Side-chain replacements in a minibinder against a halobacterial DUF86 protein

The target was a DUF86 domain-containing protein from Halobacteria: MVDEDVVVDRLELINQYSNECKKMRNVSRDEYLEDIVLQRAVERSLMNAIQSCIDLASHIRANENLGTAETSREEIEALVEADIIATETGAKLAEAVGFRNHLAHRYGDVDHDLVYDVLQDDLEWIDRFQQEIATWFRAR

The starting design was a 63-residue minibinder: SEVARARRKIRLILLIYAQNNPERTADSPEFLALLADLQETFGLPAEGSFTREELVEIIREAR

Predicted starting complex, target first:
Amino acid sequence: MVDEDVVVDRLELINQYSNECKKMRNVSRDEYLEDIVLQRAVERSLMNAIQSCIDLASHIRANENLGTAETSREEIEALVEADIIATETGAKLAEAVGFRNHLAHRYGDVDHDLVYDVLQDDLEWIDRFQQEIATWFRAR
Amino acid sequence: SEVARARRKIRLILLIYAQNNPERTADSPEFLALLADLQETFGLPAEGSFTREELVEIIREAR
């Protein structure tokens, strides 16, 4: 059975990383593409935000006895099957796992236009993930 | 303290709600209904747990 304080602490961490990402949005595409230090900061913060969501999903699965999981996608699927997060939120998080893996394995070959697009346009699912977890936890 | 922990949890949940509902304000009935539900859930009084200024700050932080 999941510890309330652990869930709250993990949600605060997700919110911190999500806000770090959002604070770096105030930059033009040209400025971003020319700023290697900013690129690295954005990549790291995005990876941290996504990983924090995966870690919370894993913690909930394990402590609510929702089965075993060997992959991040299996962690997410367990929460969707238990109706803890919506199917659509689970799909976005699964896409984000793939994006995180791309960043982790593509050292000098990162698609910086894609990363910029994700930063500007594709973070709001994190807000939904947090809201769905918070709603589930309240209703328990 | 138990009150401080309850307030921390409520504040976080309100912030997450405001981030997902940017049209809401500190005066929105939906926001205030959520606050009332959280106070009951976490065992705080219906009155005096959060000032209006605190609620406005949560809304502002969510922006």

All structures and binding effects described here were inferred by computation, and none was measured.

The site lay on helices from both ends of the target chain. The N-terminal part offered the acidic Glu4, Asp5, Asp9 and Glu12, along with Val8, Leu11 and Asn15, while the C-terminal part ran from Asp127 to Arg138. The binder's first helix met the acids with Arg8 and Lys9, packed against the target through Leu12, Ile13 and Ile16, and made hydrogen bonds through Gln19 and Asn20. From its second helix, Asp37 and Leu38 reached the target's Arg138. Each variant was made from the best design so far and compared with it.

The first variant changed binder Leu12 to Arg and was predicted to be very harmful. In the middle of the first helix, the leucine had rested against target Val8, Leu11 and Glu12. With arginine, the binder could not be placed reliably on the target, probably because a long, charged side chain suited this largely nonpolar patch poorly.

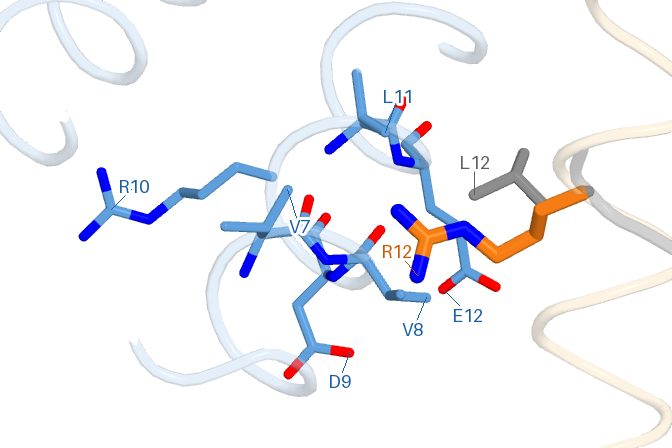
Binder Leu12 to Arg, laid onto the earlier design's pose, with the old side chain gray, the new one orange and target residues including Val8, Leu11 and Glu12 blue. Only one of the repeated predictions is pictured each time, with dashes for its possible hydrogen bonds; only those that persist from model to model count as bonds in the text.

Changing binder Asn20 to Leu was also predicted to do great harm. Farther along the first helix, the asparagine had hydrogen-bonded to the backbone of target Asp127 and Arg128 and lain against Asp127 and Gln131. Leucine has a similar size but no polar group for such bonds, which may explain why no dependable model of the complex emerged.

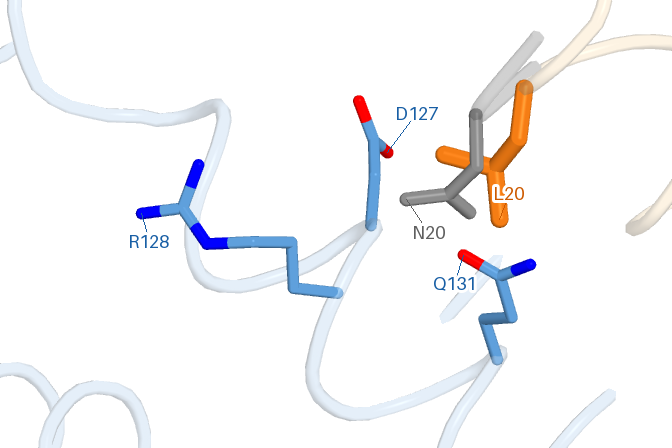
Binder Asn20 to Leu, with target Asp127, Arg128 and Gln131.

Binder Arg8 to Asn was predicted to be harmful. The arginine had formed salt bridges with target Asp9 and Glu12, whereas the asparagine made no lasting contact. A short, neutral side chain apparently lacked the reach and charge to engage these acids.

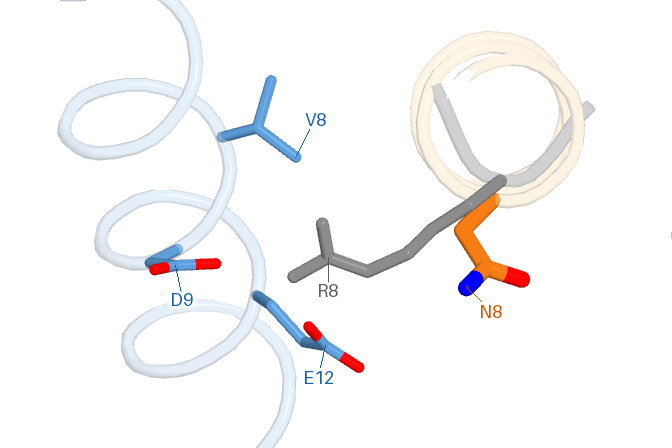
Binder Arg8 to Asn, with target Val8, Asp9 and Glu12.

The next replacement, binder Tyr17 to Leu, was predicted to be harmless but no improvement, and it was not kept. This first-helix tyrosine had only grazed target Gln131, while leucine packed against Gln131 and Ala134. The backbone of binder Ile16 and Gln19 gained hydrogen bonds to target Gln131, but binder Asn20 lost its packing there and its bond to the backbone of target Asp127. The gains and losses may have cancelled.

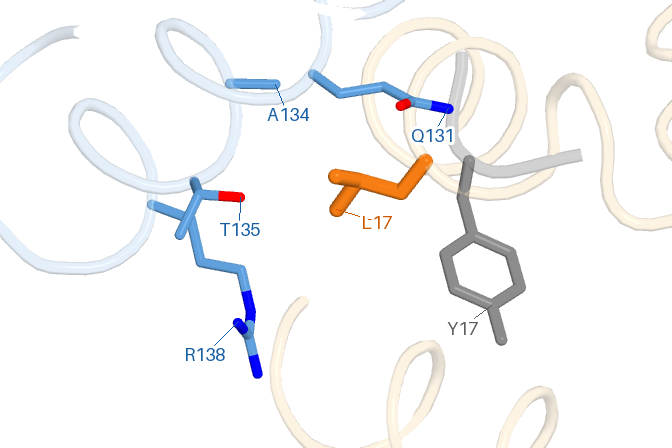
Binder Tyr17 to Leu, with target Gln131, Ala134, Thr135 and Arg138.

For binder Ile16 to Gln, the predicted effect was severely harmful. The isoleucine had spanned both parts of the site, touching target Leu11 on one side and Gln130 and Gln131 on the other. Glutamine left the binder's placement uncertain, suggesting that a flexible, polar side chain could not stand in for this central nonpolar packing.

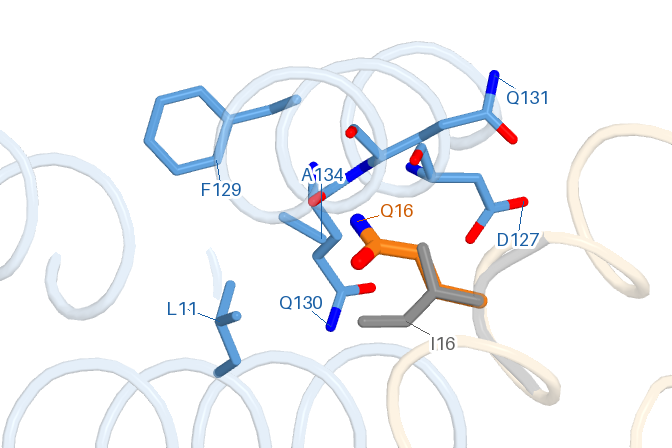
Binder Ile16 to Gln, laid onto the earlier design's pose, with target Leu11, Gln130, Gln131 and Ala134.

A charge reversal, binder Arg8 to Glu, was predicted to be very harmful. It put an acid where arginine had paired with target Asp9 and Glu12, and no trustworthy bound arrangement was found. Repulsion between like charges would explain why it fared worse than the neutral asparagine had.

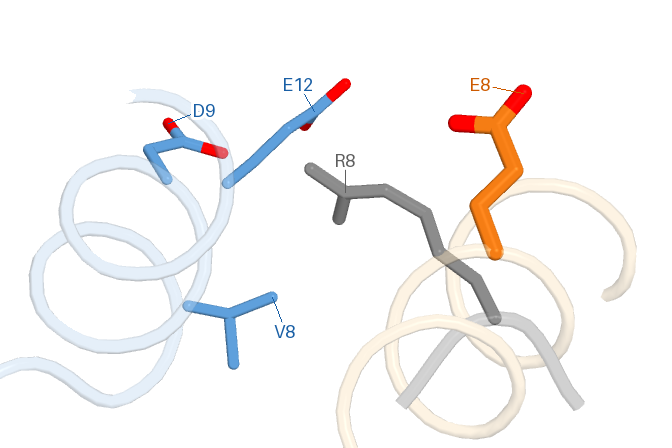
Binder Arg8 to Glu, with target Val8, Asp9 and Glu12.

Changing binder Leu12 to Ile was predicted to be very helpful, and this variant became the best design so far. Isoleucine touched the same target residues as leucine, namely Val8, Leu11 and Glu12, so the differences lay among its neighbours. Binder Arg8 gained packing against target Val8, and binder Leu15 against target Asn15. Binder Lys9 reached target Phe137 but gave up its contact with Val8 and its salt bridge with Asp5. Isoleucine branches closer to the backbone and may have seated the helix better, although the contacts did not clearly account for so large a gain.

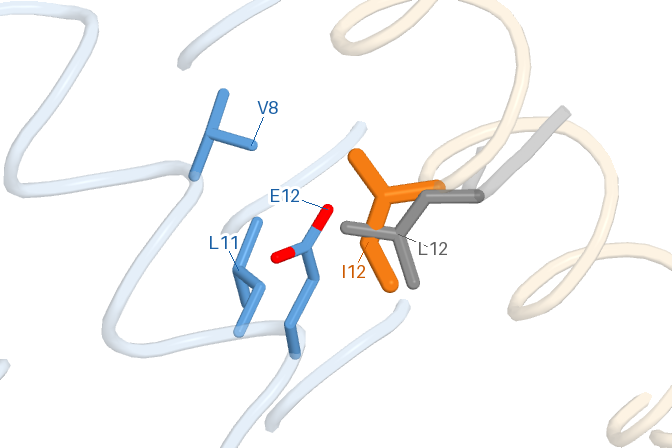
Binder Leu12 to Ile, with target Val8, Leu11 and Glu12.

With Ile12 carried forward, binder Ile16 to Leu was predicted to be strongly harmful. In this design Ile16 had packed against target Leu11, Gln130, Gln131 and Ala134. Leucine packed only against Gln130, with a hydrogen bond from its backbone to Gln131. Binder Leu15 also left target Asn15, and binder Asn20 lost its hold on target Asp127. Since the two side chains are isomers, shape seemed to matter here as well as nonpolar character.

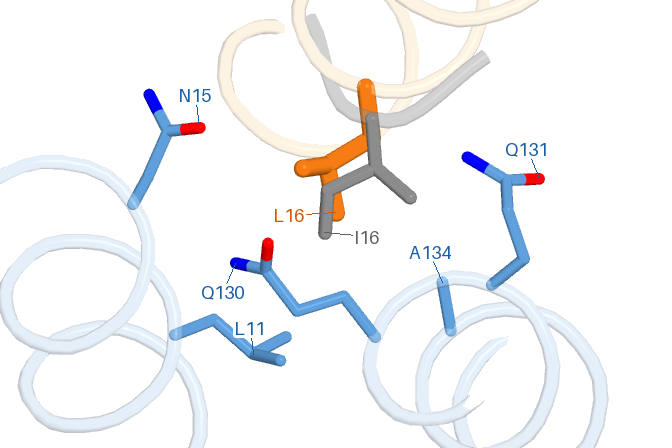
Binder Ile16 to Leu, with target Leu11, Asn15, Gln130, Gln131 and Ala134.

Binder Asn20 to Thr came out as very harmful in the prediction. Threonine still touched target Asp127, but it lacked the asparagine's hydrogen bond to that residue's backbone and the packing against target Gln131. Its hydroxyl probably sat too close to the binder's helix to do the work of the amide.

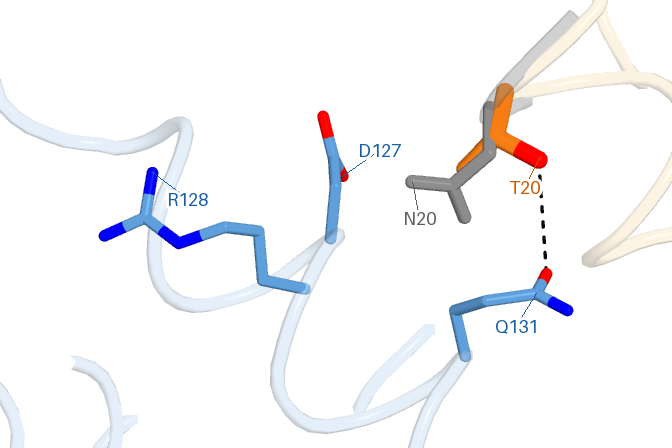
Binder Asn20 to Thr, with target Asp127, Arg128 and Gln131.

At the same position, Asn20 to Lys was predicted to be highly harmful. Lysine lay against target Gln131 but lost both the packing and the backbone hydrogen bond at target Asp127, and it formed no salt bridge despite the opposite charge. Elsewhere, binder Lys9 traded target Phe137 for Val8. A long, positive side chain seemed a poor substitute for a well-placed amide.

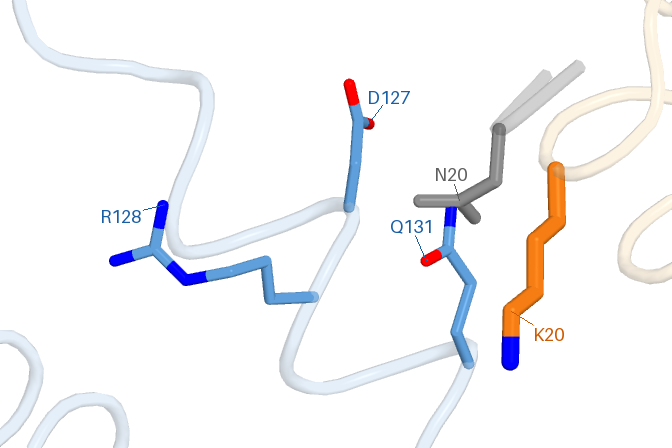
Binder Asn20 to Lys, with target Asp127, Arg128 and Gln131.

Near the start of the binder's first helix, Arg5 to His was predicted to be harmful. A salt bridge with target Asp5 gave way to a hydrogen bond with the same residue. The shorter, stiffer ring may have fitted this edge of the site less well, but the contact change alone did not establish the cause.

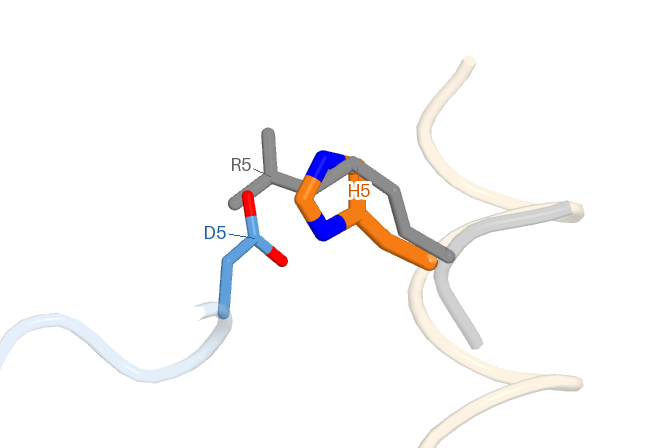
Binder Arg5 to His, with target Asp5.

The replacement of binder Lys9 to Tyr was predicted to be harmless, with no clear benefit, so lysine stayed. Tyrosine preserved the packing against target Glu4 and Phe137 and lost the salt bridge with Glu4, while adding contact with Val8 and a hydrogen bond to Asp5. Binder Arg8 also gained a salt bridge with target Asp5, and binder Phe42 met target Phe137. These additions plausibly made up for the lost charge pair.

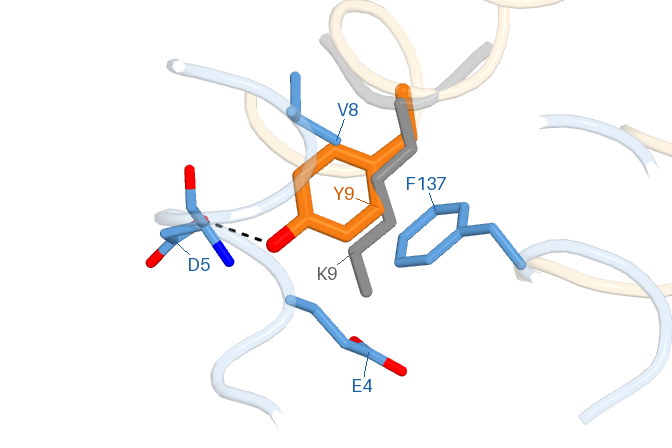
Binder Lys9 to Tyr, with target Glu4, Asp5, Val8 and Phe137.

Another variant changed binder Asn20 to Tyr, which was predicted to be very harmful. The ring lay against target Asp127, Arg128 and Gln131, but the hydrogen bond to the Asp127 backbone was gone. Threonine and lysine had lost it too, which pointed to that bond as something broader packing could not replace.

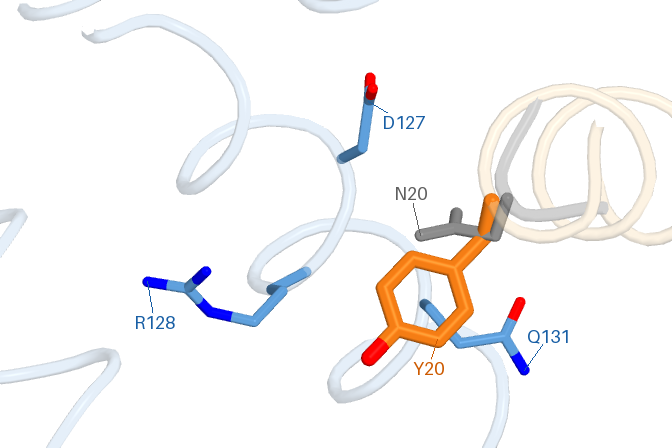
Binder Asn20 to Tyr, with target Asp127, Arg128 and Gln131.

In a loop of the binder, Arg24 to Trp was predicted to be helpful, and it joined Ile12 in the best design so far. Neither side chain made persistent contact with the target. Elsewhere, binder Ile13 gained packing against target Ala134 and Arg138, and binder Tyr17 against target Gln131, while binder Ile12 and Leu15 lost touch with target Val8 and Asn15, respectively. The benefit was presumably indirect, perhaps arising from how the loop positioned the first helix.

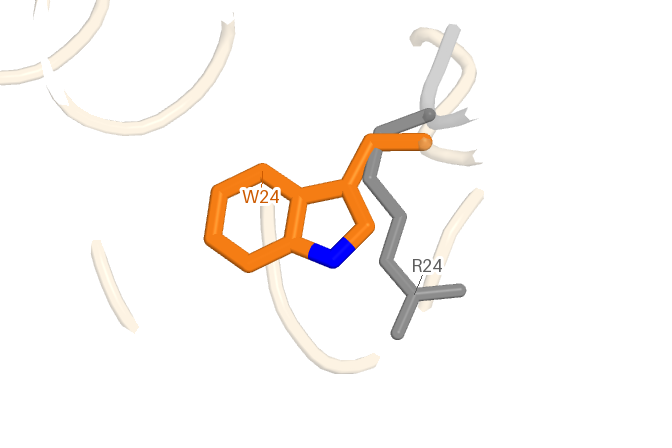
Binder Arg24 to Trp, with no target residue near enough to be drawn.

On the binder's second helix, Leu38 to Glu was predicted to be harmful. Glutamate packed against target Arg138 as leucine had and added a salt bridge to it, and binder Arg8 gained packing against target Glu12. However, binder Lys9 lost its packing against target Glu4 and Phe137, and binder Ile13 lost target Ala134. The new charge pair apparently did not repay those losses, perhaps because binder Asp37 already offered that arginine an acidic partner.

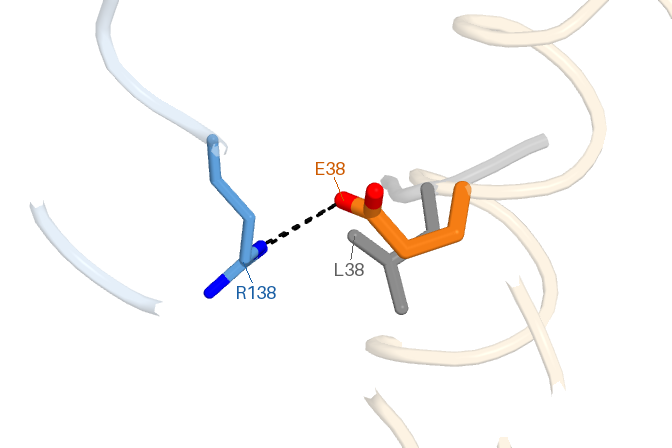
Binder Leu38 to Glu, with target Arg138.

Binder Arg5 to Ala was predicted to be harmless, leaving the outcome about level, and it was not adopted. Alanine lost the salt bridge with target Asp5 and made no stable contact of its own. The bridge therefore seemed dispensable, and the harm from histidine more likely came from something about that ring than from the missing charge.

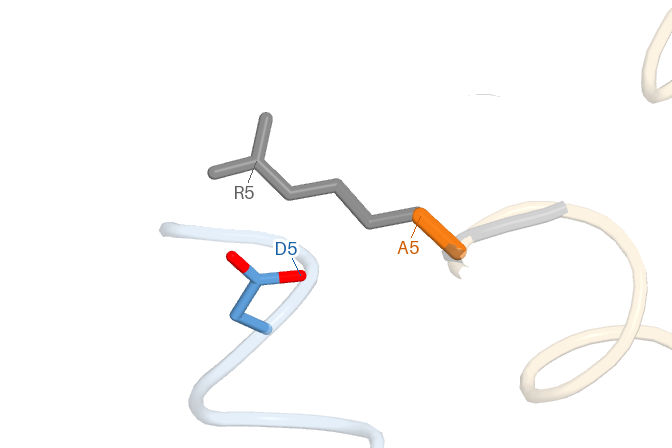
Binder Arg5 to Ala, with target Asp5.

The best design overall carried Leu12 to Ile and Arg24 to Trp. It was predicted to be far better than the start, and its interface was modelled with confidence. Its sequence was: SEVARARRKIRIILLIYAQNNPEWTADSPEFLALLADLQETFGLPAEGSFTREELVEIIREAR

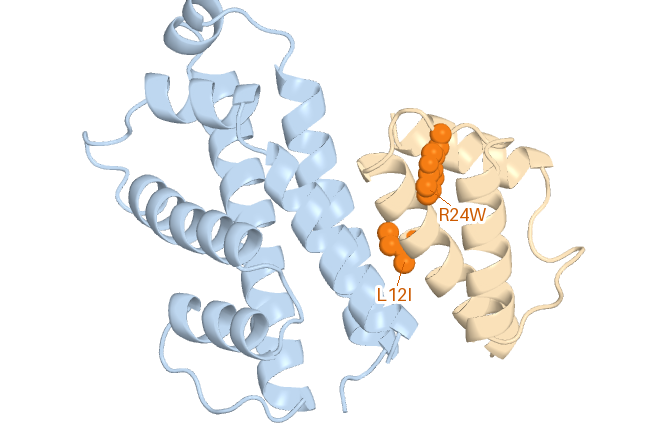
The whole final complex, with the target pale blue, the binder pale orange and the changed side chains, Ile12 and Trp24, as orange spheres.

Taken together, the predictions favored a binder helix with a closely fitted nonpolar centre. Isoleucine was the preferred side chain at binder position 12, against target Leu11 and Glu12, and at position 16, between target Leu11 and Gln130, Gln131 and Ala134. On either side of this centre, they favored a long, positive Arg8 to pair with target Asp9 and Glu12, and the small amide of Asn20 to bond with the backbone of target Asp127. Away from the interface, tryptophan was preferred to arginine at binder position 24.

Binder positions 5, 9 and 17 were more forgiving, accepting alanine, tyrosine and leucine, respectively. Tyr17, however, was varied only in the starting design, and in the final one it hydrogen-bonded to target Thr135 and Arg138. Binder Ile13, Gln19 and Asp37 also made contacts but were never varied, so their preferences remained unknown.

The predictions weighed against charged or polar residues in the nonpolar centre, and even against leucine there. They also disfavored an acid or a short neutral residue at binder position 8, histidine at 5, glutamate in place of Leu38, and every replacement tried for Asn20.